The target was the tail terminator.

Target sequence: MTTDPILFPDPQRATRDALRATLPAYGIDADVTMSRPSHTPGVPLARPHIRVRTGTPTRDTPASASALVRLTVFDRDEGAAMALAAKVEAILLAEASSSDVRSFGPVSGPVPGTDQDTGEPIALVTVQARLRPRHLRKE

Starting binder sequence: EGDFSSEELAEMARRGDPRALEMARKIMADTEYAGFLERAARRKGVPLSRSMSPRDYFLALYELYRRSQ

Modelled complex:
């Protein structure tokens, strides 16, 4: 009746890595990070930027966990940000698995806004990451 | 493949389904995330506030999404 402890991957890093691995196949050339873009105020972004932020994973059962994922898409204008955000959502929902994430589910599609710190146009997408368990073994 | 669309999640919230309501509570608990959504809602004329019930919050969030399309 003994079972190994179960650890779940970091959903934030896992989602960032999934996007970096997947977006180029769809011709999307964007920075994917866990931070806001670095740029000079008043100078347009040279590249679209996708910021990945997640909440703490919630254990749904001892062997399953999920986390809400916020994707903030920065682009040159609101229309571009919204269009890219829609593509990113569609790709995540369709490209459903990785070594760390079993699937992504929809929560809310793109919503436009403005980054309060920089004034840049952004779009926010929310999805749910369902994480793959890892069994922690003694050394 | 996702289990439920945004429209289906909104209908689940309307019926009081605990899965949708728990999702709403998580959104409401994240101060930065909820703050962004509330500001976006003001731009689109959608009442959205963390003082709402989780049901009403998620329904308002869906309306915000609809108006943003």
């Amino acid at each position: 009746m003994t079972t190994d402890p179960i650890l779940f991957p970091d959903p934030q890093r896992a989602t960032r890595d999934a996007l970096r691995a997947t977006l180029p196949a769809y011709g999307i050339d964007a920075d994917v990070t866990m931070s806001r873009p670095s740029h000079t105020p008043g100078v347009p972004l040279a590249r679209p930027h996708i910021r990945v932020r997640t909440g703490t994973p919630t254990r749904d059962t001892p062997a399953s966990a999920s986390a809400l994922v916020r994707l903030t898409v920065f682009d040159r204008d609101e229309g571009a940000a919204m269009a890219l955000a829609a593509k990113v959502e569609a790709i995540l929902l369709a490209e459903a698995s990785s070594s760390d994430v079993r699937s992504f589910g929809p929560v809310s599609g793109p919503v436009p806004g403005t980054d309060q710190d920089t004034g840049e146009p952004i779009a926010l997408v929310t999805v749910q990451a369902r994480l793959r368990p890892r069994h922690l073994r003694k050394e | 493949e996702g289990d439920f669309s945004s429209e289906e999640l909104a209908e689940m919230a309307r019926r009081g389904d605990p899965r949708a309501l728990e999702m709403a509570r998580k959104i409401m608990a994240d101060t930065e995330y909820a703050g962004f959504l509330e500001r976006a809602a003001r731009r689109k004329g959608v009442p959205l506030s963390r003082s709402m019930s989780p049901r009403d919050y998620f329904l308002a969030l869906y309306e915000l999404y609809r108006r943003s399309q």

All structures and binding effects here were model predictions, and experiments might show otherwise.

Candidate 1 changed binder leucine 9 to tyrosine and glutamate 32 to glutamine. Set against the starting baseline, it was a far weaker predicted binder. Leu9 had packed against target Val107, and Glu32 had formed salt bridges with target Arg51 and Arg70. No reliable pose emerged, so either added bulk or lost charge could have been responsible.

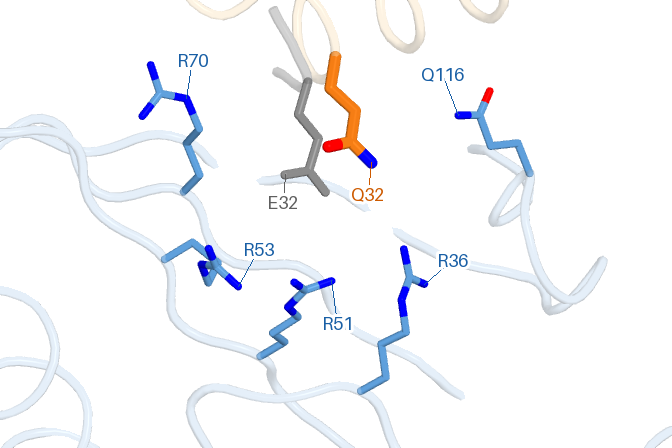
Glutamate 32 to glutamine, with the old side chain gray, the new one orange, and target residues including Arg51 and Arg70 blue. Each close-up shows one of several predicted models, with close polar atoms joined by dashes; only those that persist from model to model count as bonds in the text.

Candidate 2 changed methionine 23 to tyrosine and phenylalanine 36 to lysine. Predicted effect: strongly affinity-reducing. Met23 had rested on target Val107, and Phe36 on target Gly113, Ile122 and Leu124. The variant could not be placed with confidence. A charge on that nonpolar patch was plausibly costly, although the edits were not separated.

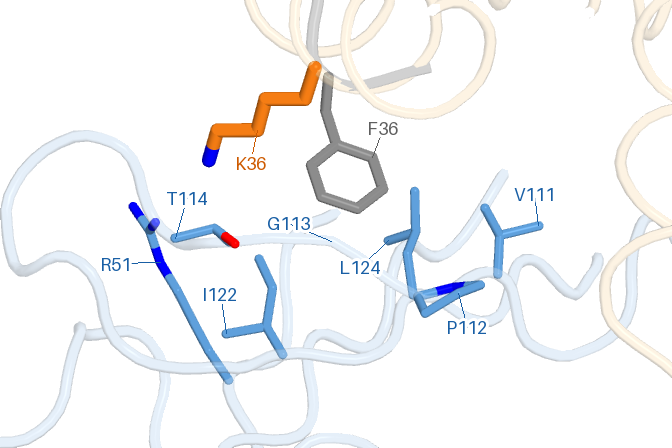
Phenylalanine 36 to lysine, laid onto the earlier pose, near target Gly113, Ile122 and Leu124.

Candidate 3 changed lysine 26 to glutamate, which made a far better predicted binder relative to the baseline. In helix 2, Lys26 had hydrogen-bonded to target Thr58 and packed against Thr58 and Leu68. Glu26 kept the Leu68 contact, hydrogen-bonded to the target's Gly55 backbone and formed a salt bridge with its Arg70. Binder Asp30 gained a bridge to target Arg53, while binder Glu32 lost its bridge to Arg70. An acid probably suited this arginine-rich surface better than another positive charge. This became the baseline.

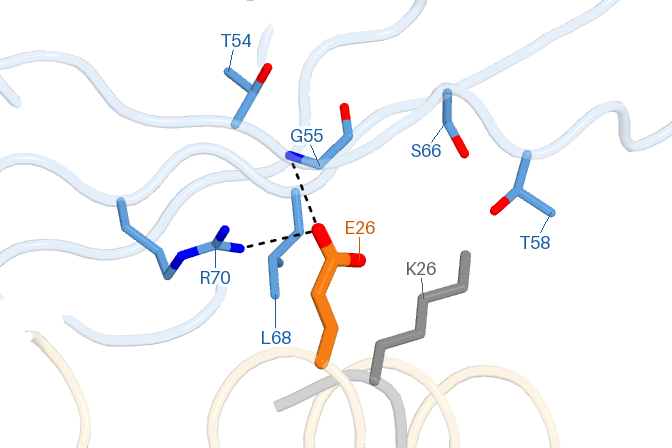
Lysine 26 to glutamate, with target Gly55, Thr58, Leu68 and Arg70.

Candidate 4 changed aspartate 30 to glutamate and leucine 64 to arginine. According to the prediction, it was much worse at holding the target. Loop residue Asp30 had paired with target Arg53 and Arg70, and Leu64 in helix 4 had packed against target Val111. Without a dependable pose, the longer acid and the charge at a nonpolar contact both remained suspects.

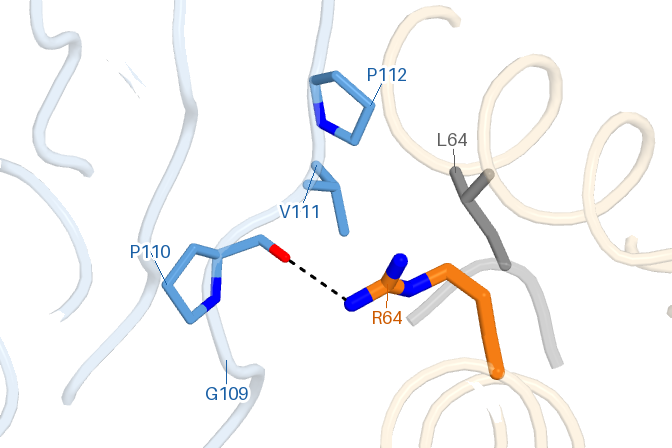
Leucine 64 to arginine, beside target Pro110, Val111 and Pro112.

Candidate 5 changed arginine 43 to methionine, which left the computed affinity about the same. This helix 3 position lost its salt bridge to target Glu78, and binder Arg39 lost a hydrogen bond to target Gln116. Both apparently contributed little, as is common for polar contacts that compete with water. The baseline was kept.

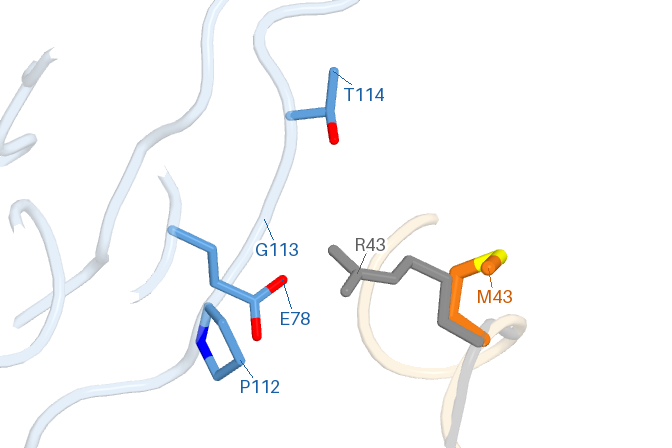
Arginine 43 to methionine, with target Glu78 and Pro112 to Thr114.

Candidate 6, glutamate 26 to phenylalanine, was a far weaker modelled binder than the baseline. The ring lay against target Thr54, Gly55, Leu68 and Arg70, and a backbone hydrogen bond to Arg70 formed, but the salt bridge was gone. Broader packing seemed a poor substitute for complementary charge.

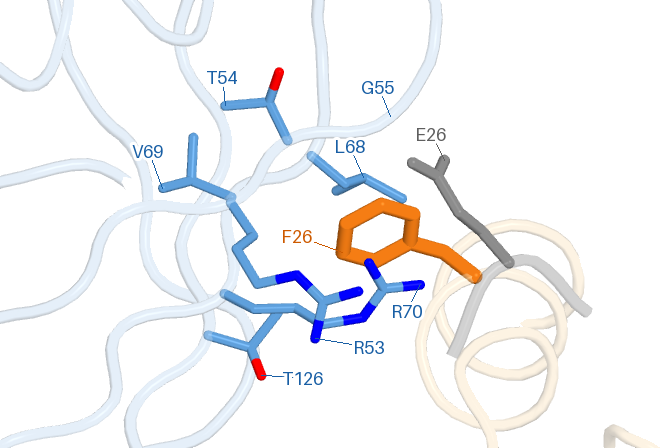
Glutamate 26 to phenylalanine, with target Thr54, Gly55, Leu68 and Arg70.

Candidate 7 changed glutamate 32 to lysine. Computed effect: strongly affinity-reducing. In helix 3, Glu32 had bridged to target Arg36 and Arg51. Lys32 paired with target Asp117 but brought a positive charge close to Arg36. The new bridge probably could not offset that repulsion and the lost pairings.

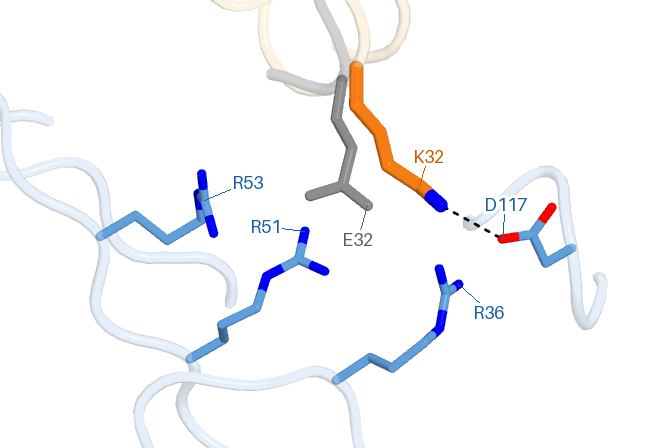
Glutamate 32 to lysine, among target Arg36, Arg51, Arg53 and Asp117.

Candidate 8, aspartate 30 to asparagine, made a far poorer predicted binder relative to the baseline. The amide only grazed target Arg70, where the acid had bridged to both Arg53 and Arg70. Binder Glu26 also lost its bridge to Arg70 and its hydrogen bond to target Gly55. Since the side chains were nearly equal in size, the result pointed to charge.

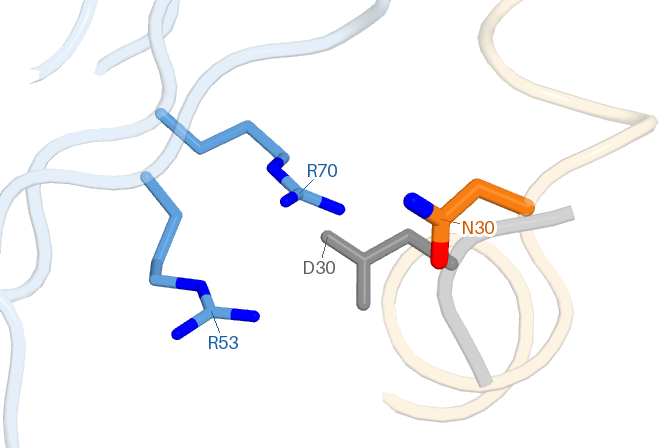
Aspartate 30 to asparagine, with target Arg53 and Arg70.

Candidate 9 changed phenylalanine 58 to methionine and was predicted to hold the target much less well. Phe58 in helix 4 had packed against target Val107, whereas methionine made no lasting contact. Binder Met23 also lost touch with target Leu68, suggesting that the rigid ring supported neighbouring side chains too.

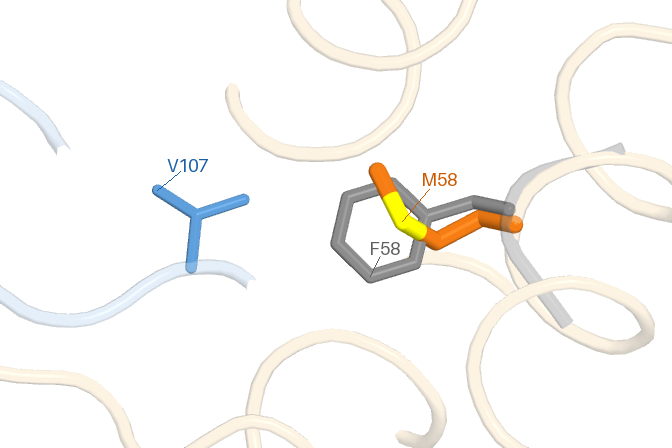
Phenylalanine 58 to methionine, near target Val107.

Candidate 10 changed glutamate 1 to asparagine and phenylalanine 4 to proline. Introducing the pair increased the predicted affinity. Position 1 lost a faint contact with target Arg102, position 4 still only brushed target Pro106, and binder Asp3 gained packing against target Gly105. Proline may have stiffened the N-terminal loop, but the contacts explained little and neither edit was isolated. Both entered the baseline.

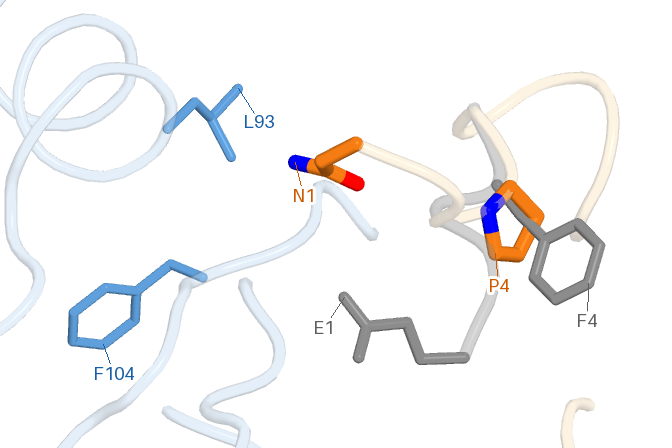
Glutamate 1 to asparagine and phenylalanine 4 to proline, with the old binder laid onto the new pose near target Leu93 and Phe104.

Candidate 11 changed asparagine 1 to tyrosine and serine 5 to methionine. Set against the baseline, it was a much weaker computed binder. Position 1 still had no stable partner, while Met5 packed against target Pro106, which serine had only skimmed. However, binder Asp3 lost its contact with target Gly105 and its bridge to target Arg130, and sat near the like charge of target Glu89. That rearrangement probably outweighed the added packing.

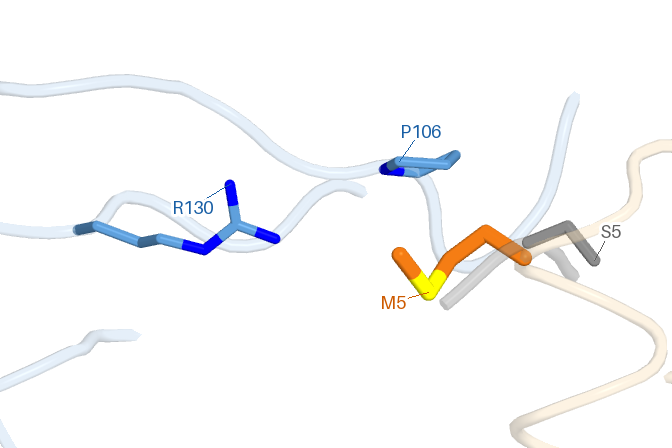
Serine 5 to methionine, with target Pro106 and Arg130.

Candidate 12 changed leucine 9 to phenylalanine. Modelled effect: strongly affinity-reducing. This helix 1 position kept its packing against target Val107 and added Pro106, so the contacts did not explain the loss. An aromatic ring may have fitted poorly here, which would also be consistent with the tyrosine in candidate 1.

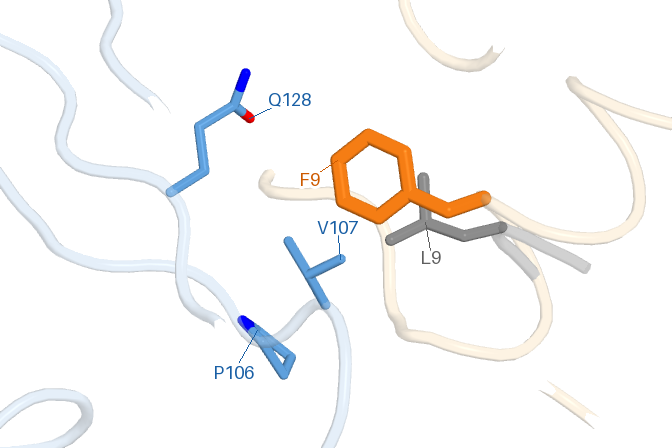
Leucine 9 to phenylalanine, with target Pro106, Val107 and Gln128.

Candidate 13 changed aspartate 3 to phenylalanine and phenylalanine 36 to leucine. Relative to the baseline, these made a better predicted binder. Phe3 gave up the salt bridge to target Arg130 and spread across target Ser103, Phe104, Gly105, Gln128 and Arg130. Leu36 in helix 3 retained target Ile122 and Leu124 but lost Thr72 and Asp115. The wider packing at position 3 was a plausible contributor, though neither edit was tested alone. Both were carried forward.

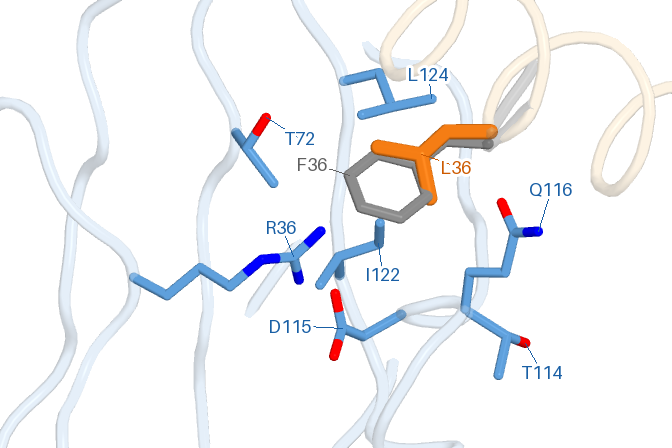
Phenylalanine 36 to leucine, with target Thr72, Asp115, Ile122 and Leu124.

Candidate 14 changed methionine 23 to phenylalanine and tyrosine 33 to aspartate. According to the prediction, it was far worse at holding the target. Phe23 kept target Val107 and added Leu68 and Gln128. Tyr33 had packed against target Arg70 and Leu124 and hydrogen-bonded to Thr126 and the Val125 backbone. Asp33 instead bridged to target Arg53 and Arg70, and binder Leu36 lost its Leu124 contact. Extra charge pairing may not have replaced the ring and hydroxyl, although Phe23 could also have been at fault.

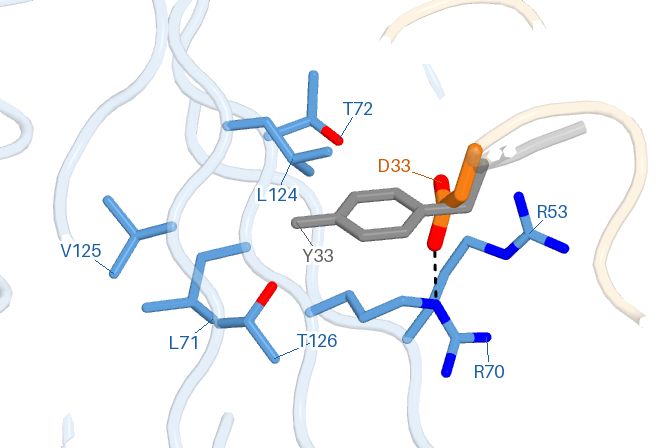
Tyrosine 33 to aspartate, with target Arg53, Arg70 and Leu124 to Thr126.

Candidate 15 changed phenylalanine 3 to glutamine and tyrosine 65 to threonine, which left the expected affinity essentially unchanged. Gln3 hydrogen-bonded to target Ser103 and the Gln128 backbone while still packing against Gly105 and Arg130. Thr65 in helix 4 kept target Gly109 and added a hydrogen bond to Ser108, while binder Ser6 lost its bond to the target's Val107 backbone. Gains and losses may have balanced, and the baseline stood.

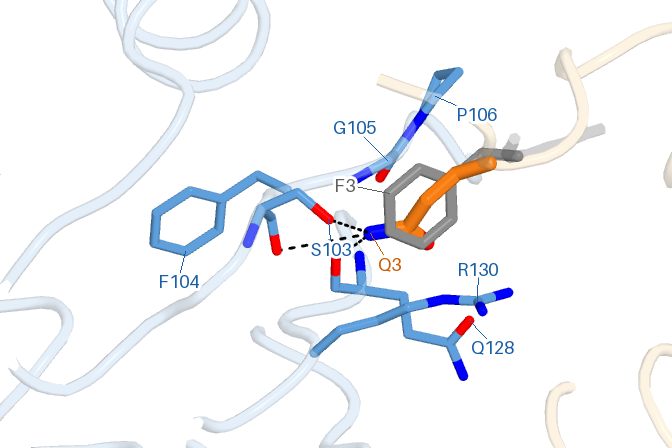
Phenylalanine 3 to glutamine, with target Ser103, Gly105, Gln128 and Arg130.

Candidate 16 changed phenylalanine 3 to arginine and tyrosine 33 to leucine. Compared with the baseline, it was a far weaker predicted binder. No trustworthy pose was obtained. Arginine might have been repelled by target Arg130, where Phe3 had packed, and leucine could not supply tyrosine's hydrogen bonds to target Val125 and Thr126.

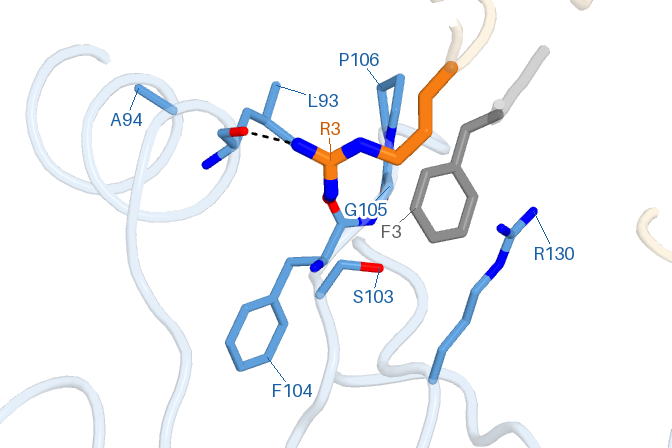
Phenylalanine 3 to arginine, with target Ser103 to Pro106 and Arg130.

Candidate 17 changed aspartate 30 to serine and glutamate 32 to lysine. Predicted effect: strongly affinity-reducing. Between them, the acids had paired with target Arg36, Arg51, Arg53 and Arg70. Neither replacement held a persistent contact and the binder took a different pose, suggesting that these charges had helped to position it.

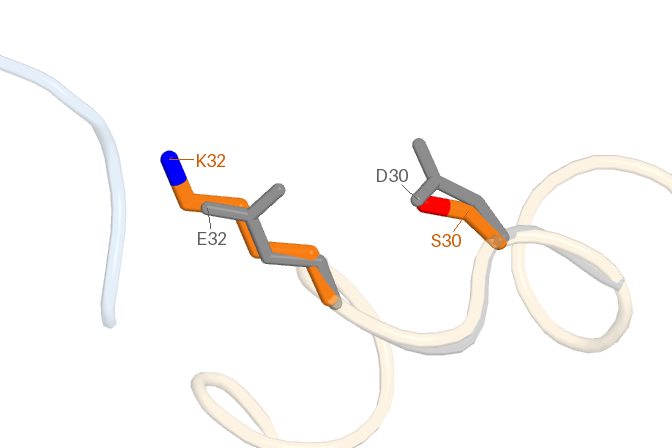
Aspartate 30 to serine and glutamate 32 to lysine, with the old binder laid onto the new pose and no target residue close enough to draw.

Candidate 13 was the best overall, with a confidently modelled interface and far better predicted binding than the start. It carried glutamate 1 to asparagine, aspartate 3 to phenylalanine, phenylalanine 4 to proline, lysine 26 to glutamate and phenylalanine 36 to leucine.

Final binder sequence: NGFPSSEELAEMARRGDPRALEMAREIMADTEYAGLLERAARRKGVPLSRSMSPRDYFLALYELYRRSQ

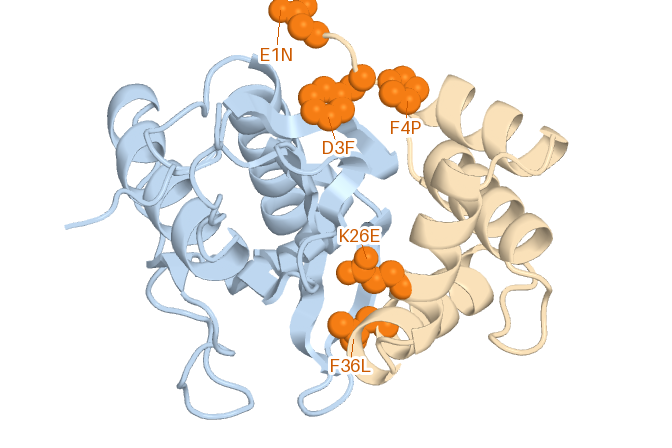
The final complex, with the target pale blue, the binder pale orange and side chains that differ from the start as orange spheres.

The predictions most clearly favored acids at binder positions 26, 30 and 32, facing target Arg36, Arg51, Arg53 and Arg70. Beside them, the better designs kept Tyr33 for packing and hydrogen bonds along target Leu124 to Thr126, and a nonpolar residue at 36 against target Ile122 and Leu124. They placed binder Leu9, Met23 and Phe58 around target Val107, and binder Leu64 on target Val111, although positions 23, 33, 36 and 64 were only edited in pairs. Binder position 3 accommodated phenylalanine or glutamine near target Gly105 and Arg130, each alongside another edit, and the salt bridge from binder Arg43 appeared dispensable. The predictions argued against neutralizing or reversing the central acids, putting an aromatic ring at 9 or removing the one at 58, and, less directly, replacing Tyr33 or bringing charge onto the nonpolar contacts.